Shaping an antibody Fv against a nucleotidyltransferase domain protein

The target is a polymerase beta nucleotidyltransferase domain-containing protein from the PVC group of bacteria. Its sequence, which may be one domain of the protein, is: MKDIIEKIKTAICDLEKTNGNILVFALFLREGLFDKWDIIVAASWLDSKKMDDYKIISSEIQKVLNDSEFLQFSRIVILDQDDPVVSFLQNLKTIKNGSYQEFSGEVLSNQFGFTIKRAYLLRSQKIDKTSSN

The site combines loops, strands and helices, and the binder is an antibody Fv that starts as: VH: DVQLQESGPSLVKPSQTLSLTCSVTGDSVASASWSWIRKFPGNRLEYMGYVNFGGVTYYNPSLKSRISITRDTSKNQYYLDLNSVTTEDTATYYCANGDLVYWGQGTLVTVSA VL: DIVLTQSPATLSVTPGNSVSLSCRASQSIDSELHWYQQKSHESPRLLIKYASTLHSGIPSRFSGSGSGTDFTLSINSVETEDFGMYFCQQGYTYPPTFGGGTKLEIK

Here is the predicted structure of the unmutated complex.
């Protein structure tokens, strides 16, 4: 999993370079039929109702992962930036660069209607409206 | 609310390709994983495979040389092709989501000369 | 592949009585066992996930227990709408596999 995370960090950087800042990017191992990871992402340039936005994310991830690595992921969840989950993750830990933080699922399971076994938080930031990026 | 609906022929001749369509509403084929399952006469269920949100597939090894699962995200559909069928492929075919929570109604496909 | 063996094959019950259905796995699957109901000409309906967790919208008369290799689905006070087929399914390894089913029928 750690090797996959390093590859996904590259995809996150490329997404930000092309599109703008990512507010949240996380990998959740939720309790499911199979041990698969969900990609959780929020940005001002993403819309949860727009199918093409899912393809933007999936195509960049596929560029950095081989097929066997990519099959470890089951879903992309785009959160709109006003979703309470976005602010929850932002307040849990700030991550603005190439670092990441692992969390046990216990911290996160109460926010979601399902059990999360493990999570990696790879981006977590608030947009400062006074920023001159 | 996720809904799935199978469509395709009910009769296929031996040695031909069985081709089915699953139409999805209430969720995006581009955002998730989608499965095919079949039920034989006598109530034996067999998981056939899935396609993930990026178009990468997993196939049950029992079918790997004969099965193809593809998708068309613009139509919000995904497909099953099963090559070189025999009478032993007669079954009710179901599409389902990756977690096997939402299932289609099923379509009976008979393989007969 | 992991083999799931369901017993009995057929279970006859008078409505109002309680029943238990068995599913046994050929190896440990922890709690990665799910239960489905299937009525004639209908699709499978998820009842219990992860051995004991009731799926949303399923009546509380259904419950599940077990871990490892031995699993039980219980129906307290069977209703006429409960008659049909019941399947267990493992999610521990690919490919997922299903039991042969138990038919619940009116006595």
């Amino acid at each position: 999993m750690k090797d996959i995370i390093e590859k996904i960090k590259t995809a996150i950087c490329d997404l930000e370079k092309t599109n703008g800042n990512i507010l949240v990017f996380a990998l959740f191992l939720r309790e499911g039929l199979f041990d698969k990871w969900d990609i959780i992402v929020a940005a001002s340039w993403l819309d949860s109702k727009k199918m093409d936005d899912y393809k933007i994310i999936s195509s960049e991830i596929q560029k950095v992962l081989n097929d066997s690595e990519f099959l470890q992921f089951s879903r992309i969840v785009i959160l709109d930036q006003d979703d309470p989950v976005v602010s929850f993750l932002q307040n849990l830990k700030t991550i603005k660069n190439g670092s990441y933080q692992e969390f046990s699922g216990e911290v996160l399971s109460n926010q979601f209607g399902f059990t999360i076994k493990r999570a990696y938080l790879l981006r977590s930031q608030k947009i400062d409206k006074t920023s001159s990026n | 609310d996720v809904q799935l609906q199978e469509s395709g022929p009910s009769l296929v001749k031996p040695s031909q390709t069985l081709s089915l369509t699953c139409s999805v509403t209430g969720d995006s084929v581009a955002s998730a994983s989608w499965s095919w399952i079949r039920k034989f006469p006598g109530n034996r269920l067999e998981y056939m495979g899935y396609v993930n949100f990026g178009g990468v597939t997993y196939y049950n090894p029992s079918l790997k040389s004969r099965i193809s699962i593809t998708r068309d995200t613009s139509k919000n559909q995904y497909y099953l092709d099963l090559n070189s069928v025999t009478t032993e492929d007669t079954a009710t075919y179901y599409c389902a989501n990756g977690d096997l929570v939402y299932w289609g109604q099923g379509t009976l496909v008979t393989v007969s000369a | 592949d992991i083999v799931l063996t369901q017993s009995p094959a057929t279970l006859s019950v008078t409505p109002g009585n309680s029943v238990s259905l068995s599913c046994r796995a050929s190896q440990s699957i922890d709690s990665e066992l799910h239960w489905y109901q299937q009525k004639s000409h209908e699709s499978p309906r998820l009842l219990i996930k992860y051995a004991s967790t009731l799926h949303s919208g399923i009546p509380s008369r259904f419950s599940g227990s077990g871990s490892g290799t031995d699993f039980t689905l219980s129906i307290n006070s069977v209703e006429t709408e409960d008659f049909g087929m019941y399947f267990c399914q493992q999610g521990y390894t690919y490919p997922p596999t299903f039991g042969g089913g138990t038919k619940l029928e009116i006595k």

Binder residues carry H: for the heavy chain or L: for the light chain, and target residues have no prefix. Numbering runs sequentially along each chain and follows no antibody scheme. All structures and binding effects here are computed predictions, and none is measured in a laboratory.

One side of the site is the stretch from R30 to K36, where hydrophobic L33 and F34 lie among charged residues. The other joins F73 through I76 with helical residues such as M51, Y54, F70 and L71. The light chain mainly faces the first, and the heavy chain covers the second.

What happens when L:E32K reverses a charge in CDR-L1? The mutation is predicted to stabilize the complex. The glutamate sits close to D35, negative against negative, whereas the lysine forms a salt bridge with it. Turning repulsion into attraction is the likely reason for the gain, and this mutant becomes the current lead.

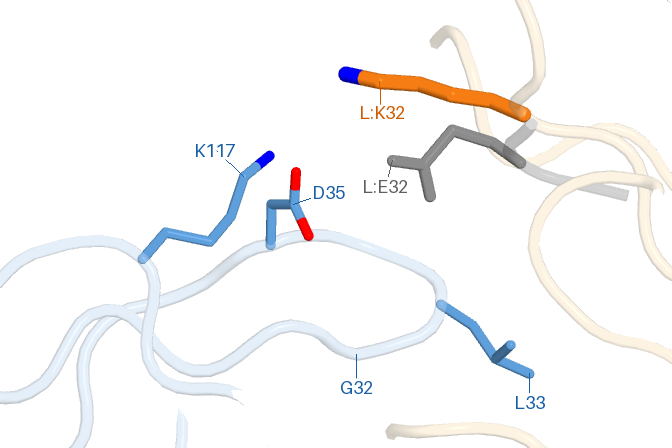
L:E32K is shown with G32, L33, D35 and K117, with the old side chain in gray, the new one in orange and target residues in blue. The close-ups each come from a single predicted structure, whose polar contacts are dashed; the text goes by what most predictions agree on, which may be fewer bonds.

Does one added methyl group, H:S31T in CDR-H1, make a difference? It too is predicted to stabilize the complex, and it is carried forward. The local contacts do not explain why, since serine and threonine both rest against Y54 and hydrogen bond to I76, backbone to backbone. Elsewhere, H:V101 and L:L46 close in on L33, and L:H34 gains a hydrogen bond to its backbone. That may outweigh the loss of the H:D99 salt bridge to R30 and of H:S28 packing against M51.

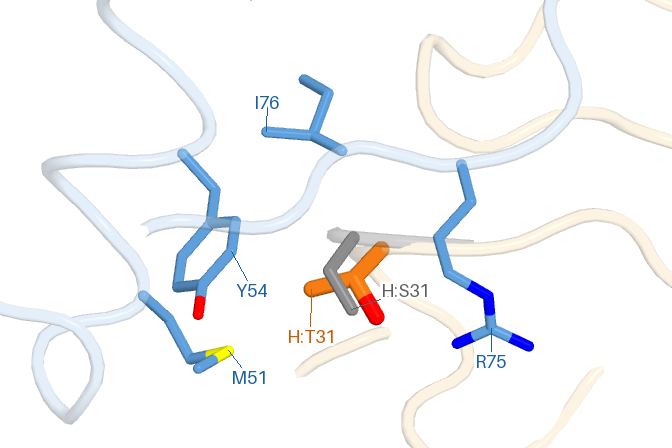
H:S31T is shown among M51, Y54, R75 and I76.

What about trading a ring for a small amide in CDR-L2, with L:Y50N? The prediction is a more stable complex, making this the current lead. Tyrosine lies against G32 and L33 and hydrogen bonds to the G32 backbone. Asparagine keeps that bond but leans on E31, while H:D99 gains packing with L33 and a hydrogen bond to its backbone. A compact polar residue may let this loop settle better between the chains.

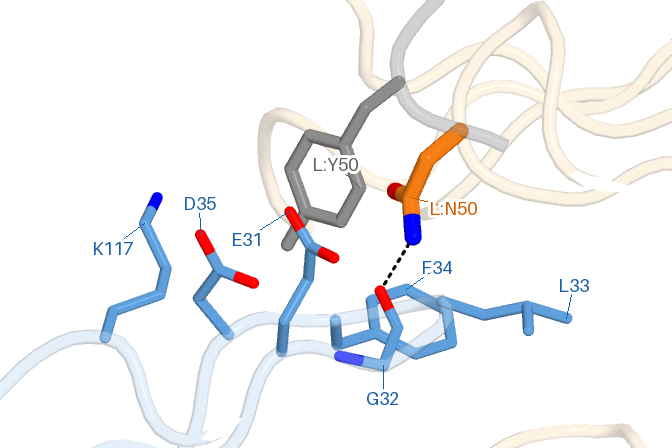
L:Y50N appears beside the loop from E31 to D35, along with K117.

Does removing a CDR-H1 hydroxyl with H:S28A matter? Predicted stability is essentially unchanged, so the current lead stays. Serine only grazes M51, while alanine sits against it. H:T31 also gains a hydrogen bond to R75, but framework residue H:T73 loses its packing with K55, and these small shifts may cancel.

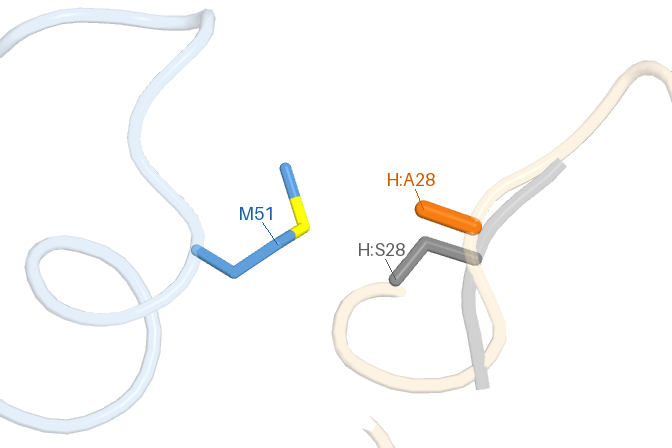
H:S28A is drawn next to M51.

And how does alanine fare in CDR-L2, as L:N50A? It is predicted to destabilize the complex, and asparagine is retained. Alanine hardly reaches E31 and loses the hydrogen bond to the G32 backbone. H:D99 also lets go of L33, and L:K32 ends up near the similarly charged K117. Both tyrosine and asparagine make the bond to G32, which suggests that a smaller residue helps here only while that bond survives.

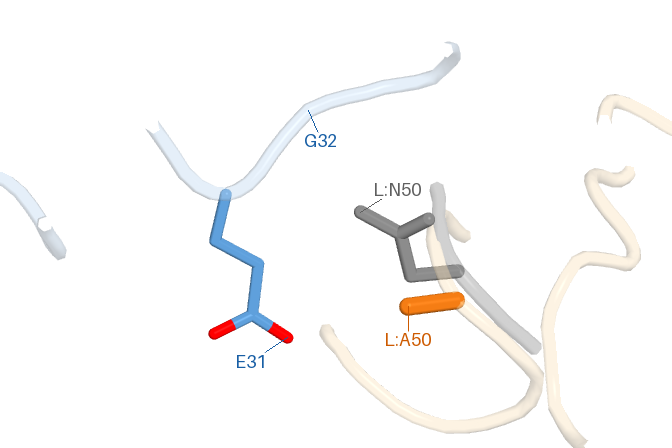
L:N50A is shown with E31 and G32.

What follows when H:D99F replaces an acid with an aromatic ring in CDR-H3? The modelled complex is strongly destabilized, and the mutant is dropped. Aspartate nestles against G32 and L33 and hydrogen bonds to the backbone of L33 and F34. Phenylalanine meets K36 and S74 instead, and H:V101 loses L33 as well. Despite its hydrophobic side chains, this loop seems to need a polar partner for its backbone.

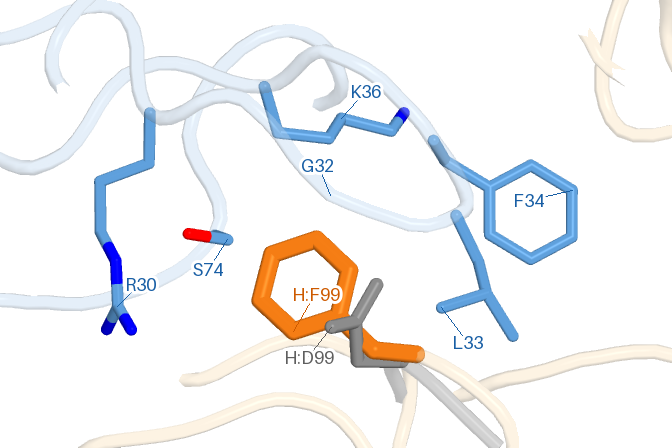
H:D99F is shown with R30, G32, L33, F34, K36 and S74.

What does adding a side chain in CDR-H2, through H:G54T, do? It is predicted to destabilize the complex greatly, so glycine stays. The glycine backbone hydrogen bonds to Q62, and threonine exchanges that for contact with S58 and F70. H:S33 loses its backbone pairing with S74, and H:Y50 loses its hydrogen bonds to K36 and the L71 backbone. The branched side chain probably crowds the helices or changes the shape of CDR-H2.

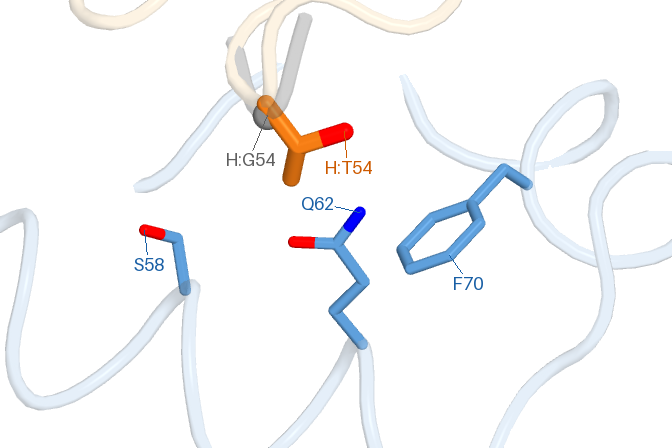
H:G54T appears with S58, Q62 and F70.

How does CDR-H1 respond to the extra bulk of H:A32Y? The complex is predicted to be destabilized, and the mutation is not kept. Alanine already contacts R75, and tyrosine reaches both R75 and S74. However, the salt bridge from H:D27 to R75 disappears, so the added surface apparently fails to repay the lost charge pair.

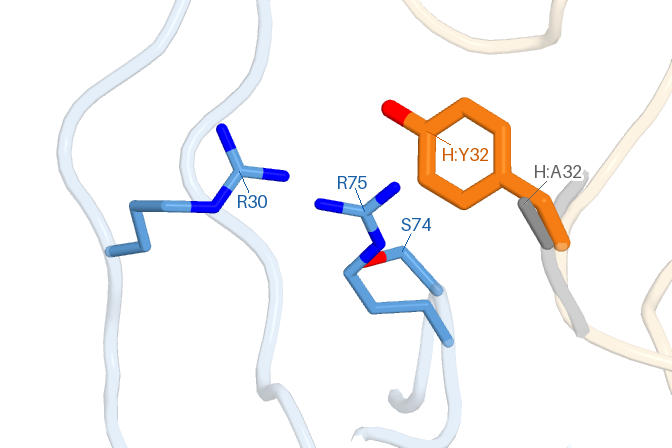
H:A32Y is drawn with R30, S74 and R75.

In CDR-L3, what comes of swapping an aromatic residue for an aliphatic one, L:Y94V? Destabilization is the predicted result, and tyrosine remains. Its ring lies against F34 and K36, whereas valine finds no lasting contact with the target. H:D99 also loses its hold on L33. Valine is hydrophobic but probably too short to span the gap.

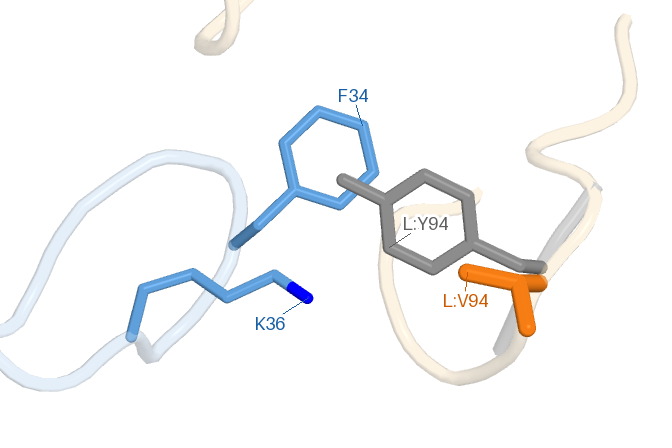
L:Y94V is shown beside F34 and K36.

What if CDR-H1 and CDR-H2 change together, in H:T31I + H:G54S + H:Y58F? This mutant is predicted to destabilize the complex severely and is set aside. Isoleucine keeps the Y54 contact and the backbone bond to I76, but lacks the M51 contact that threonine makes in the current lead. Serine hydrogen bonds to Q62 and touches F70, and either ring at H:58 only skims L71. Meanwhile H:T73 loses K55. Suspicion falls on replacing the glycine, given H:G54T, but no mutation is isolated here.

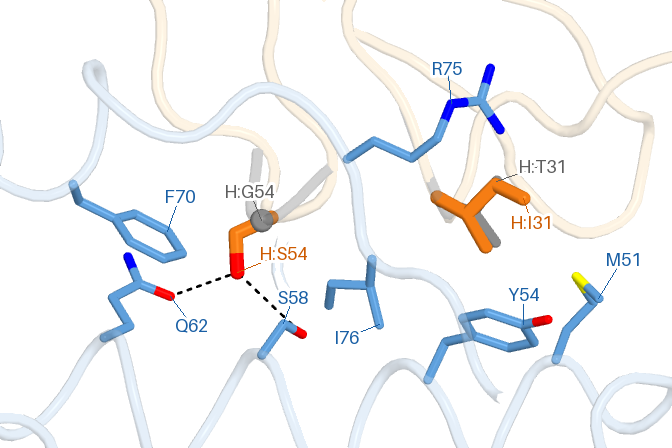
H:T31I + H:G54S are shown with M51, Y54, S58, Q62, F70, R75 and I76.

What happens when aromatic bulk is redistributed by H:F53V + H:T57F + H:G98W? The prediction is a large destabilization, leaving the current lead in place. In CDR-H2, H:F53 fits among S58, F70 and F73 through I76, and valine keeps only F70, R75 and I76. Position H:57 stays at the fringe of L71. In CDR-H3, glycine just brushes F34, while tryptophan reaches K36, S74 and R75. The H:D27 salt bridge is also lost. An underfilled pocket and crowding near R75 are both plausible causes.

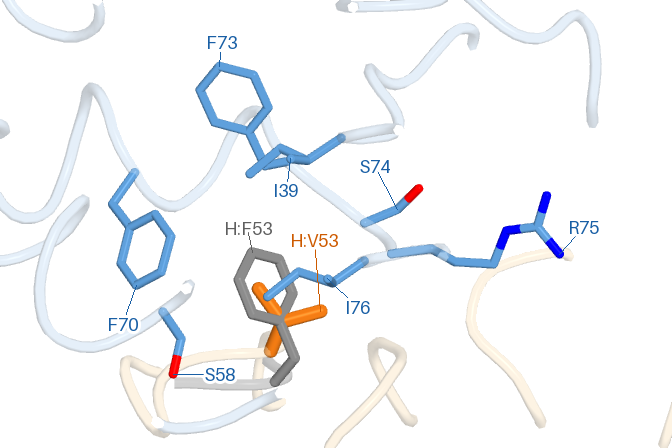
H:F53V is shown among I39, S58, F70, F73, S74, R75 and I76.

How about H:S28H + H:G98D + L:Y92I, spread over CDR-H1, CDR-H3 and CDR-L3? Together they are predicted to stabilize the complex, and all three enter the current lead. Histidine rests against M51, which serine scarcely reaches. Aspartate makes only glancing contact with F34 and S74, and neither residue at L:92 steadily engages the target. The M51 contact may help, but alanine makes one without benefit, so the contacts leave the source of the gain unsettled.

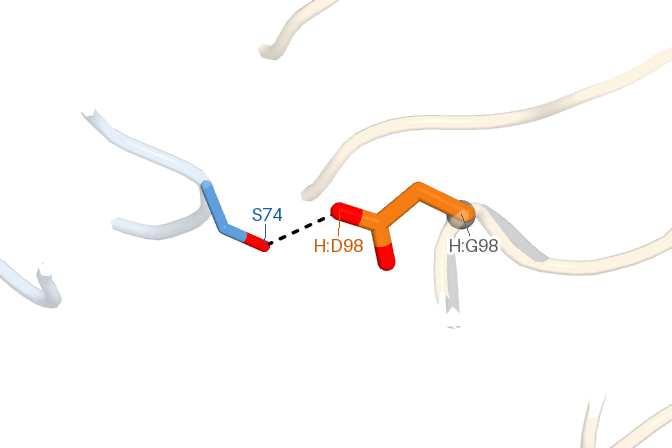
H:G98D is drawn next to S74.

What does H:A32W + H:D98A + L:Y94E do to this lead? It is expected to destabilize the complex and is not adopted. Tryptophan presses on R75, which alanine now touches only lightly, and as with tyrosine here, the H:D27 salt bridge vanishes. Alanine at H:98 retains just a faint contact with F34. Glutamate at L:94 forms a salt bridge with K36 but gives up the ring's packing against F34 and K36. The new charge pair seems insufficient to cover the combined losses.

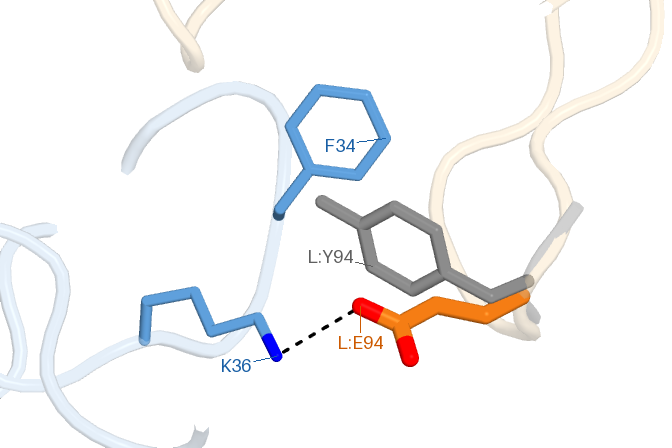
L:Y94E appears with F34 and K36.

And what of enlarging three residues with H:D27E + H:T57Y + L:G91A? The computed effect is destabilizing, so the current lead stands. Glutamate preserves the salt bridge to R75, and tyrosine, like threonine, hardly meets L71. In CDR-L3, alanine sits against F34, where glycine only brushes L33 and F34. Contact with M51 passes from H:T31 to H:A30. These modest changes offer no clear explanation for the outcome.

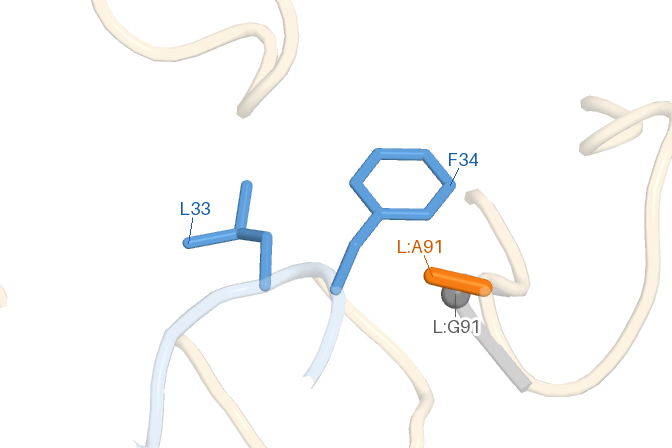
L:G91A is shown with L33 and F34.

The best design overall carries H:S28H + H:S31T + H:G98D + L:E32K + L:Y50N + L:Y92I. It is predicted to form a far more stable complex than the starting design, and its interface is modelled with confidence.

Its sequence is: VH: DVQLQESGPSLVKPSQTLSLTCSVTGDHVATASWSWIRKFPGNRLEYMGYVNFGGVTYYNPSLKSRISITRDTSKNQYYLDLNSVTTEDTATYYCANDDLVYWGQGTLVTVSA VL: DIVLTQSPATLSVTPGNSVSLSCRASQSIDSKLHWYQQKSHESPRLLIKNASTLHSGIPSRFSGSGSGTDFTLSINSVETEDFGMYFCQQGITYPPTFGGGTKLEIK

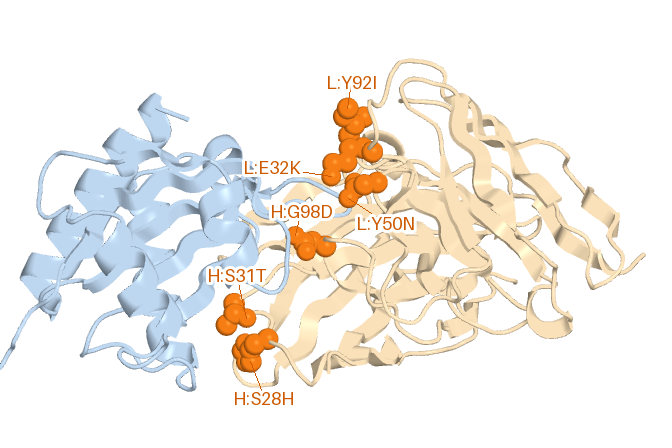
The whole final complex is shown with the target in pale blue, the binder in pale orange and the side chains that differ from the start as orange spheres.

So what does this target want from a binder? Along the stretch from R30 to K36, the predictions favor complementary charges, with lysine at L:32 facing D35 and aspartate at H:99 facing R30. They also favor compact polar side chains that bond to the loop's backbone, as H:D99 and L:N50 do. Around these, H:V101, L:H34 and L:L46 enclose L33, while H:L100, L:P96 and the aromatic ring of L:Y94 cover F34.

Across the rest of the site, the favored arrangement has a large aromatic residue at H:53, glycine at H:54, threonine at H:31 and a small residue at H:32, leaving H:D27 paired with R75. The backbones of H:T31 and H:S33 bond to I76 and S74, while H:Y50, H:N52 and H:V56 cover the helix around F70 and L71. The predictions argue against an acid facing D35, stripping the polar groups from H:99 or L:50, shortening L:Y94, and adding bulk at H:32 or H:54, where new packing comes at the cost of existing hydrogen bonds or a salt bridge.